The target was a GCN5 family acetyltransferase from Streptomyces, possibly just one domain of it.

Target sequence: MALRDETLTRTRQASPDDLWPVNELHERCSARSRLLRYQRAKDRLTEREWRLLSDPARGWTFLTHPKDASDHIIGITHLMRLPDEPGAVELAMLVEDAWQSKGLGTALTLRAVALAQATGQHTLMASVLAVNHRALALVRRVCPSCTVAEGGERTFRMRL

Starting 64-residue minibinder: MLKLLKVLEKENPNSKSRFFFFKSEDYGPILVVITDYKSGSRDVFVDMLPPEKFKKIIKEVEEN

Structure prediction before any mutation:
């Protein structure tokens, strides 16, 4: 996948064995990027948390890396089933600060939408803090017609 | 944003694959492949592809 600055990336499905490079990503992320992703302070994932996030029964988790550096994870994309709403999936992303604003977030979002459509999901959701202006701009770009719940956390719903 | 262009199916002895070909407005084509095995398991593949590889996969699936 080519970024706006022509840097090449690859995206692969995560496995339980990826905890170490995933936590290397968390360490390189700013505290703000982690706060915006998790909506609370969070420095790293535990083995138990990662096992749940990488469980194929719960949905899909993808890791993004530069083409020539497969152990250098720069992004994580989650597309997770909502247990209380069959046919709905929730999108969440963490991208390393130095790799933000290069078109990667939009490309990964489109990839997630395609996967959700092909697997027969009826709704894709995302919850974004109102102060997360980069993510809000991305959602508006991808889904100008999405419904939005008001508040300090904005919940977007895309009909698929 | 995304437009589904084509769905192709390929049946093999122990599985069936469905190929979903999408066009994006400002990004490269996207392929999703869902393979359902007779065992009940399912594999999912998703990637953005160069246009030439996209066309090659369509041709290979349609010829088999």

The site centred on a target helix that includes Leu110, Arg111, Ala114, Leu115 and Ala118, beside strands bearing Gln13, Trp60 and Phe62. All structures and binding effects here were model predictions, and experiments might show otherwise. Each variant was compared with the parent sequence, the best design up to that point.

## Variant 1

Consider V44A/V46I, in the binder's fourth strand: predicted affinity was lowered. Val44 had rested on target Leu115, which the smaller alanine only grazed. Ile46 added target Phe62 to valine's contacts but lost a backbone hydrogen bond to Arg111. Either replacement could have been responsible.

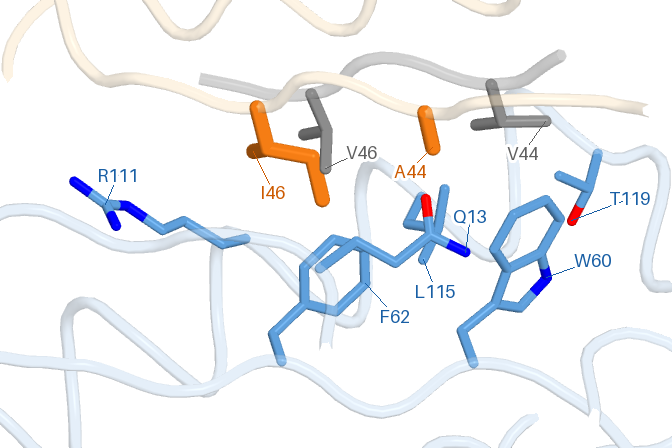
V44A/V46I near target Phe62, Arg111 and Leu115, with old side chains gray, new ones orange and target residues blue. Only one of the repeated predictions is pictured each time, with dashes for its possible hydrogen bonds; some don't hold up in repeat predictions, and the text doesn't count them.

## Variant 2

With L2K/F20R/I34K, predicted binding went down sharply, and the binder could not be placed reliably. The original side chains, on three different strands, had covered target Val113, Ala114, Ala118 and Thr119. Positive charges probably suited this largely nonpolar surface poorly.

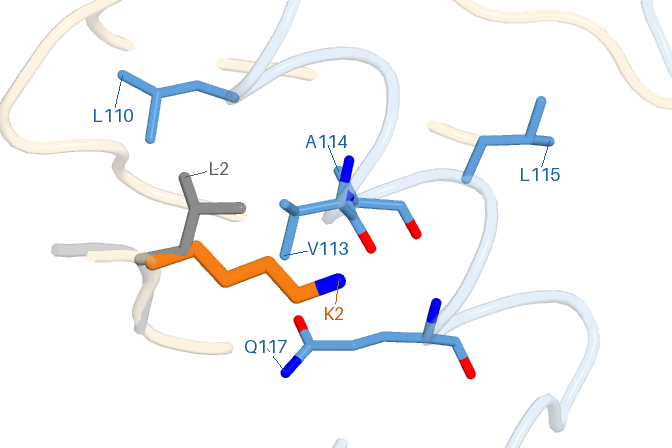
L2K, laid onto the parent's pose, near target Val113 and Ala114.

## Variant 3

F20R/Y27F was predicted to be strongly detrimental to binding. Arg20 still lay against target Ala118 and hydrogen-bonded to its backbone. In the binder's loop, Phe27 kept tyrosine's contacts with target Thr106, Ala107 and Leu110, adding Gly103. These contacts did not explain the loss.

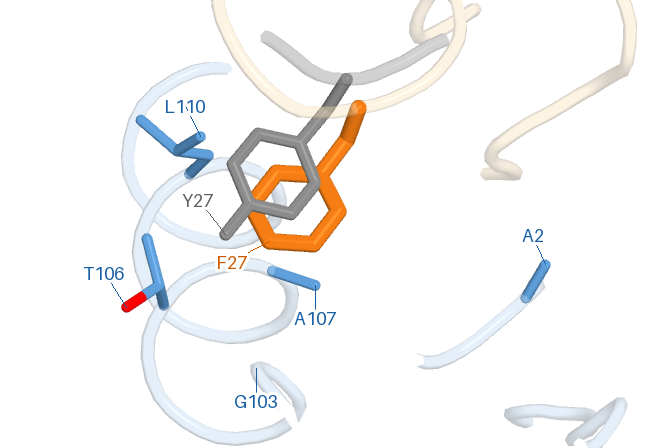
Y27F beside target Gly103, Thr106, Ala107 and Leu110.

## Variant 4

Following F22G/Y27L/V32Y, the modelled complex showed severely impaired binding and no dependable arrangement. Glycine removed the ring covering target Ala114 and Gln117, and leucine replaced the one over Leu110. Tyrosine may also have been too bulky where binder Val32 had met target Ala114, Leu115 and Ala118.

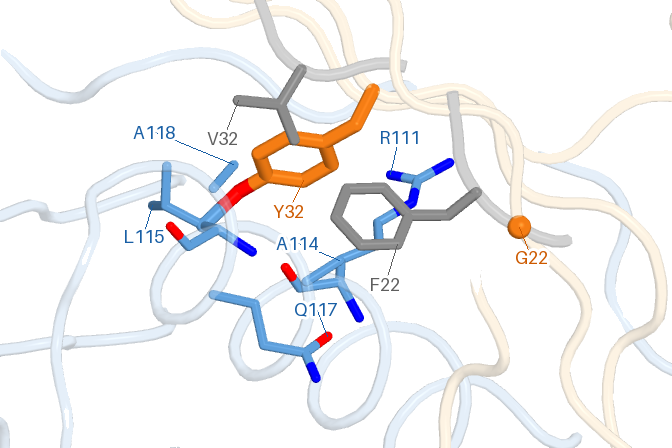
F22G/V32Y near target Ala114, Leu115, Gln117 and Ala118.

## Variant 5

The predicted effect of M1L/I30W/V46Q was strongly negative, leaving the binder's position uncertain. Binder Met1 and Ile30 had both touched target Leu110. Tryptophan may have crowded that spot, while glutamine brought a polar amide to where Val46 had met target Leu115.

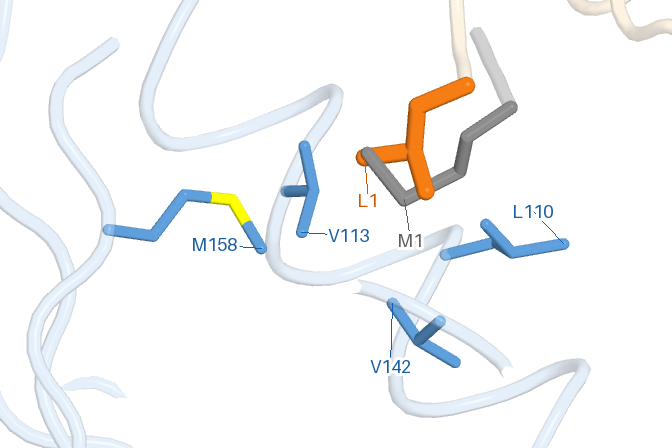
M1L near target Leu110 and Val113.

## Variant 6

Consider L2E/I30L/V46M: predicted affinity fell steeply, with no trustworthy complex. Glutamate put a charge where leucine had covered target Val113 and Ala114. The other replacements, facing target Leu110 and Leu115, stayed hydrophobic but gave up the beta-branching that strands favor.

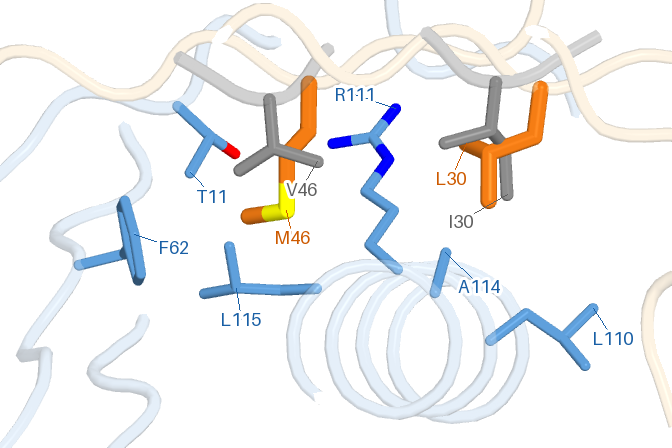
I30L/V46M near target Leu110, Arg111 and Leu115.

## Variant 7

For F22D/Y27F, predicted binding dropped a long way, and no reliable placement emerged. Aspartate, short and charged, seemed a poor substitute for the ring over target Ala114 and Gln117. Binder position 27 also lost its hydroxyl near target Thr106, so the cause remained ambiguous.

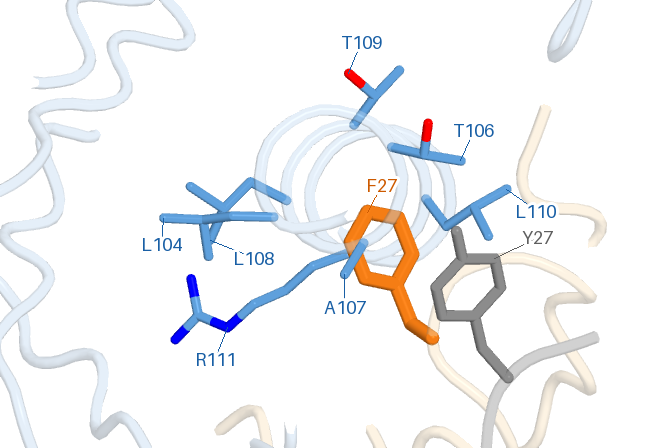
Y27F, laid onto the parent's pose, near target Thr106, Ala107 and Leu110.

## Variant 8

R42Q/M48F, in the fourth strand, was predicted to benefit binding. Arg42 had made no steady contact, whereas glutamine brushed target Trp60. Phe48 kept methionine's contacts with target Met1 and Ala107 and added Leu110 and Arg111. The broad ring plausibly filled this patch better, though its contribution was not isolated. This became the parent sequence.

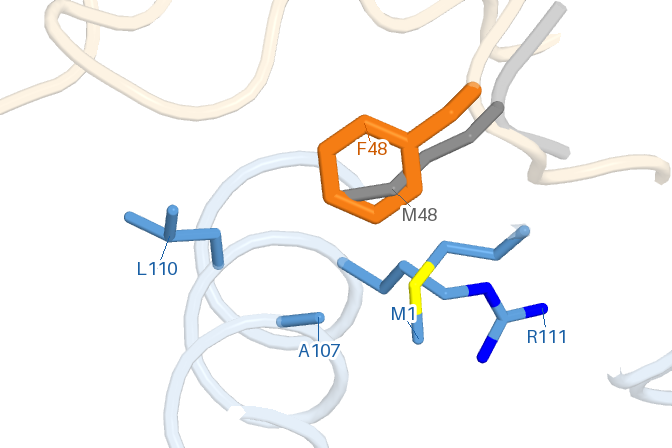
M48F against target Met1, Ala107, Leu110 and Arg111.

## Variant 9

Following F20I/I34T, the complex showed weaker predicted binding. Ile20 still met target Ala118, but Thr34 only skimmed Ala118 and Thr119, where isoleucine had packed. Binder Val32 also lost target Leu115. Smaller side chains probably covered this end of the helix less well.

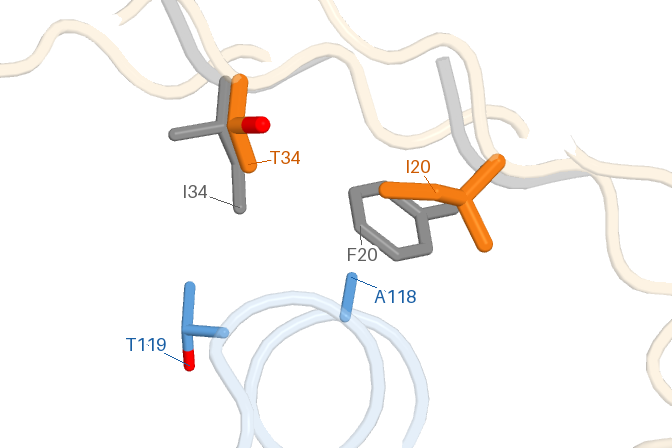
F20I/I34T beside target Ala118 and Thr119.

## Variant 10

The effect of Y27G/V46D/F48E on predicted binding was heavily negative, with no credible docking. Two rings that had covered target Leu110 were gone. Acids at binder positions 46 and 48 might have paired with target Arg111, but any such attraction apparently could not offset the lost packing.

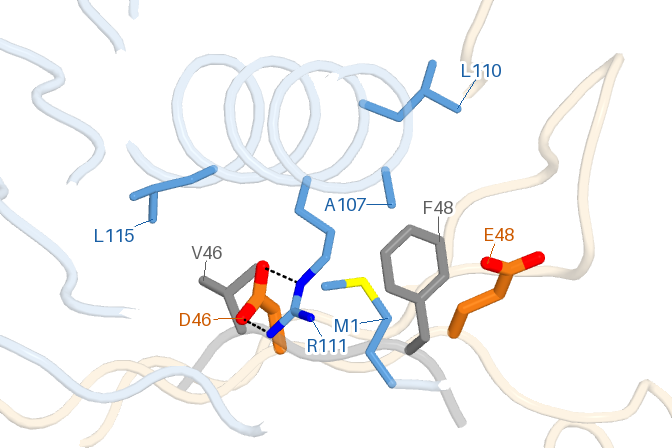
V46D/F48E near target Ala107, Leu110, Arg111 and Leu115.

## Variant 11

Consider F22L/F48I: modelled affinity decreased. Leu22 preserved the contacts with target Ala114 and Gln117, but Ile48 kept only Ala107, losing Met1, Leu110 and Arg111. Although binder Val44 gained contacts with the target's strands, the result suggested that position 48 benefited from a ring's reach.

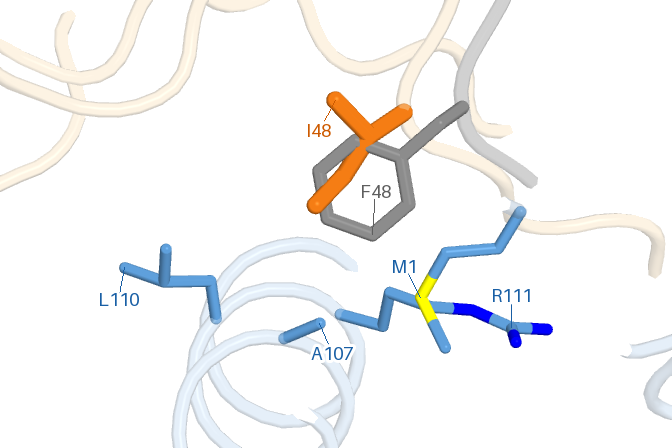
F48I near target Met1, Ala107, Leu110 and Arg111.

## Variant 12

With S24H/S41R/V46I, predicted binding went up. His24, like serine, only grazed target Leu110, and position 41 still made no steady contact. The parent's Val46 had touched only target Arg111; isoleucine, one carbon larger, also reached Leu115 and restored the backbone hydrogen bond to Arg111. Binder Gln42 gained a hydrogen bond to target Trp60, while a few contacts elsewhere came and went.

All three replacements were carried forward in the new parent sequence. V46I had also appeared in variant 1, which hinted that V44A had caused that loss, although the backgrounds differed.

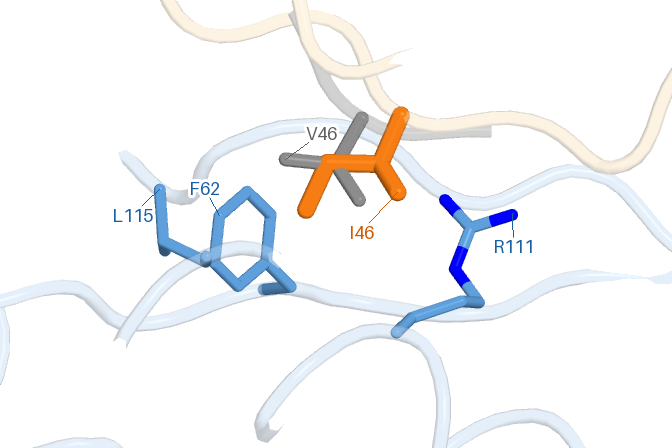
V46I beside target Phe62, Arg111 and Leu115.

## Variant 13

V32I/D43S/V44A was expected to harm binding greatly. Ile32 added target Leu115, and position 43 still just brushed Gln13. Ala44 kept valine's backbone hydrogen bond to target Gln13 and its Phe62 contact, but lost packing against Gln13 and Leu115. The bond from binder Gln42 to target Trp60 also vanished. As in variant 1, alanine seemed too small.

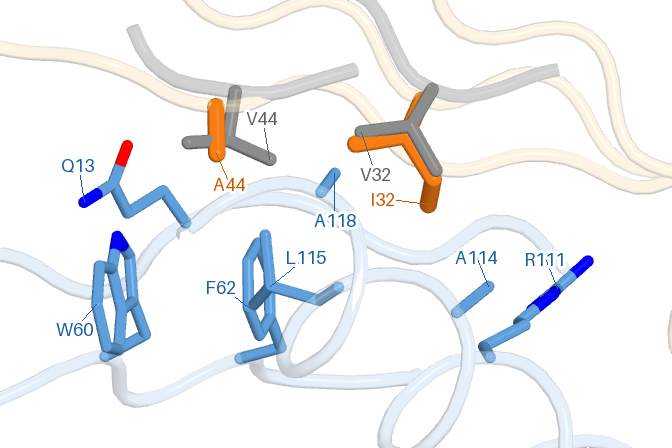
V32I/V44A near target Gln13, Phe62, Ala114 and Leu115.

## Variant 14

Following K3E/N12E/Y37F, predicted binding was essentially unchanged, and the parent sequence was retained. None of these strand positions touched the target steadily before or after, which probably explained why even a charge reversal was tolerated.

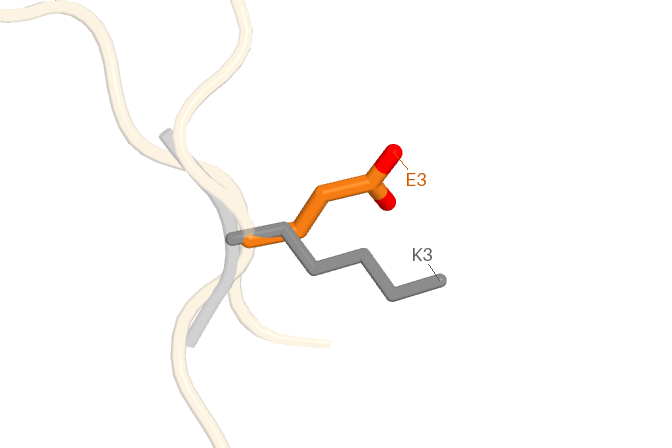
K3E, with no target residue close enough to draw.

## Variant 15

The predicted effect of E11K/K55E was about neutral, so the parent sequence stayed. These opposite charge reversals, in the binder's first strand and its helix, preserved net charge, and neither position had a steady target contact in either form.

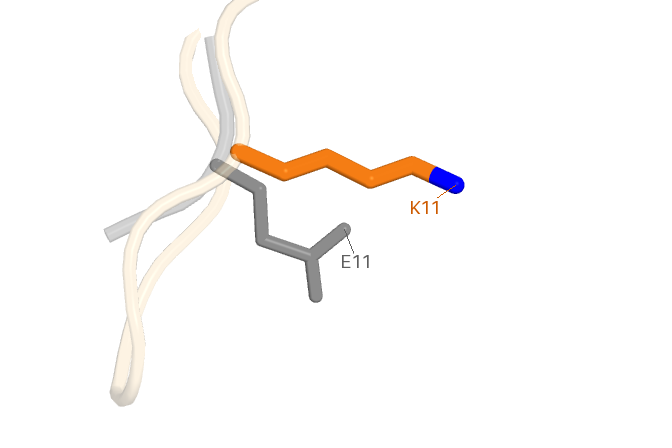
E11K, with no target residue near enough to show.

## Variant 16

Consider D26S/I34D: predicted affinity was greatly lowered, and the binding geometry became uncertain. Loop residue Asp26 had only brushed target Met1, whereas Ile34 had packed against Ala118. A charge on that nonpolar contact was the likelier cause, consistent with the losses when position 34 held lysine or threonine.

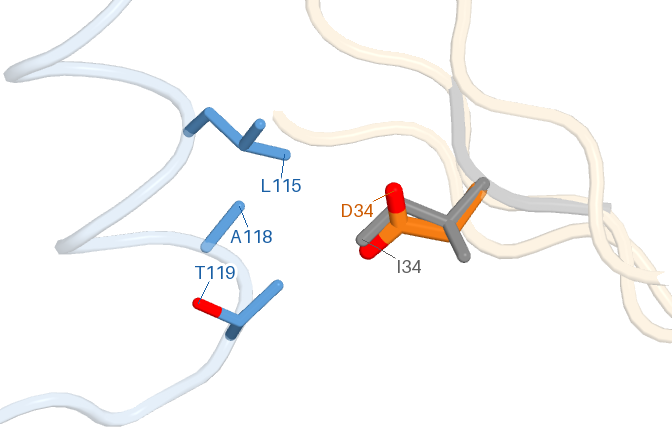
I34D, laid onto the parent's pose, near target Ala118 and Thr119.

## Variant 17

For Y27F/V32I/Q42Y, predicted binding fell markedly, without a convincing complex. Tyr27 had nestled against target Met1, Leu3, Thr106 and Leu110, and Val32 against Ala114 and Ala118. Tyrosine at 42 removed the amide that had hydrogen-bonded to target Trp60. Every variant containing Y27F or V32I had fared badly, but neither was tested alone.

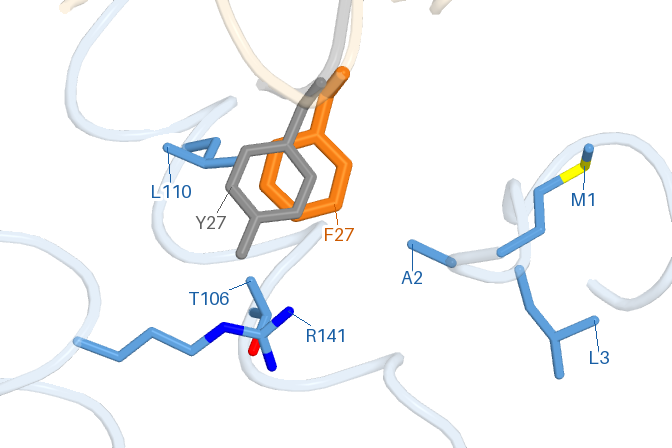
Y27F near target Met1, Leu3, Thr106 and Leu110.

## Variant 18

F20R/V44K/I46Q was predicted to be highly detrimental, and no reliable placement was found. Charged or polar groups replaced three hydrophobic side chains that had covered target Ala118, Phe62 and Leu115. Burying such groups without partners was probably costly.

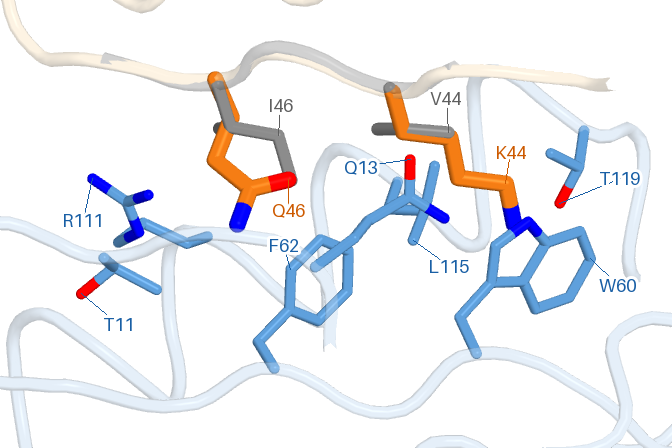
V44K/I46Q, laid onto the parent's pose, near target Gln13, Phe62, Arg111 and Leu115.

## What the predictions favored

The best design overall was variant 12, carrying S24H/S41R/R42Q/V46I/M48F. Its predicted binding was far better than the starting design's, and its interface was modelled with confidence.

Final sequence: MLKLLKVLEKENPNSKSRFFFFKHEDYGPILVVITDYKSGRQDVFIDFLPPEKFKKIIKEVEEN

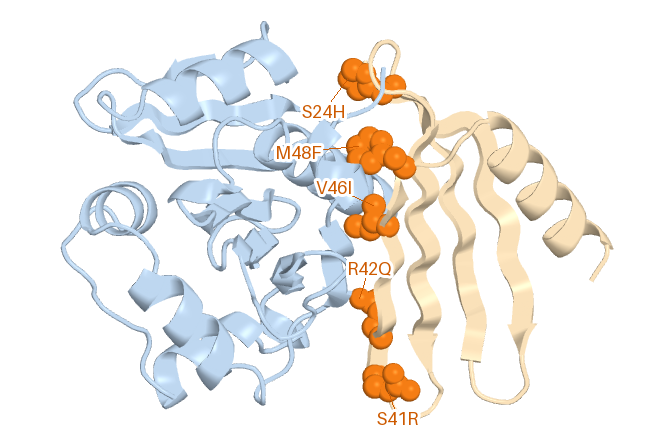
The final complex, with the target pale blue, the binder pale orange and side chains differing from the start as orange spheres.

The predictions favored a hydrophobic binder sheet laid across the target helix. Binder Leu2, Ile30, Val32 and Ile34 supplied aliphatic packing along the stretch from target Leu110 to Ala118. Rings suited the flanks: binder Phe20 and Phe22 near target Ala118, and Tyr27 and Phe48 around Leu110.

In the fourth strand, they favored branched hydrophobic side chains, with Val44 and Ile46 covering target Leu115 and making backbone hydrogen bonds to Gln13 and Arg111. Polar groups fitted where they had partners: binder Gln42 bonded to target Trp60, and binder Asp47 formed a salt bridge with target Arg111, despite lying near the like-charged Glu6.

The changes to avoid were charges on the hydrophobic face, smaller side chains at binder positions 34, 44 or 48, and possibly extra bulk at 30 or 32. The charge changes tested away from the interface made little predicted difference. Because replacements always came in groups, these preferences remained inferences.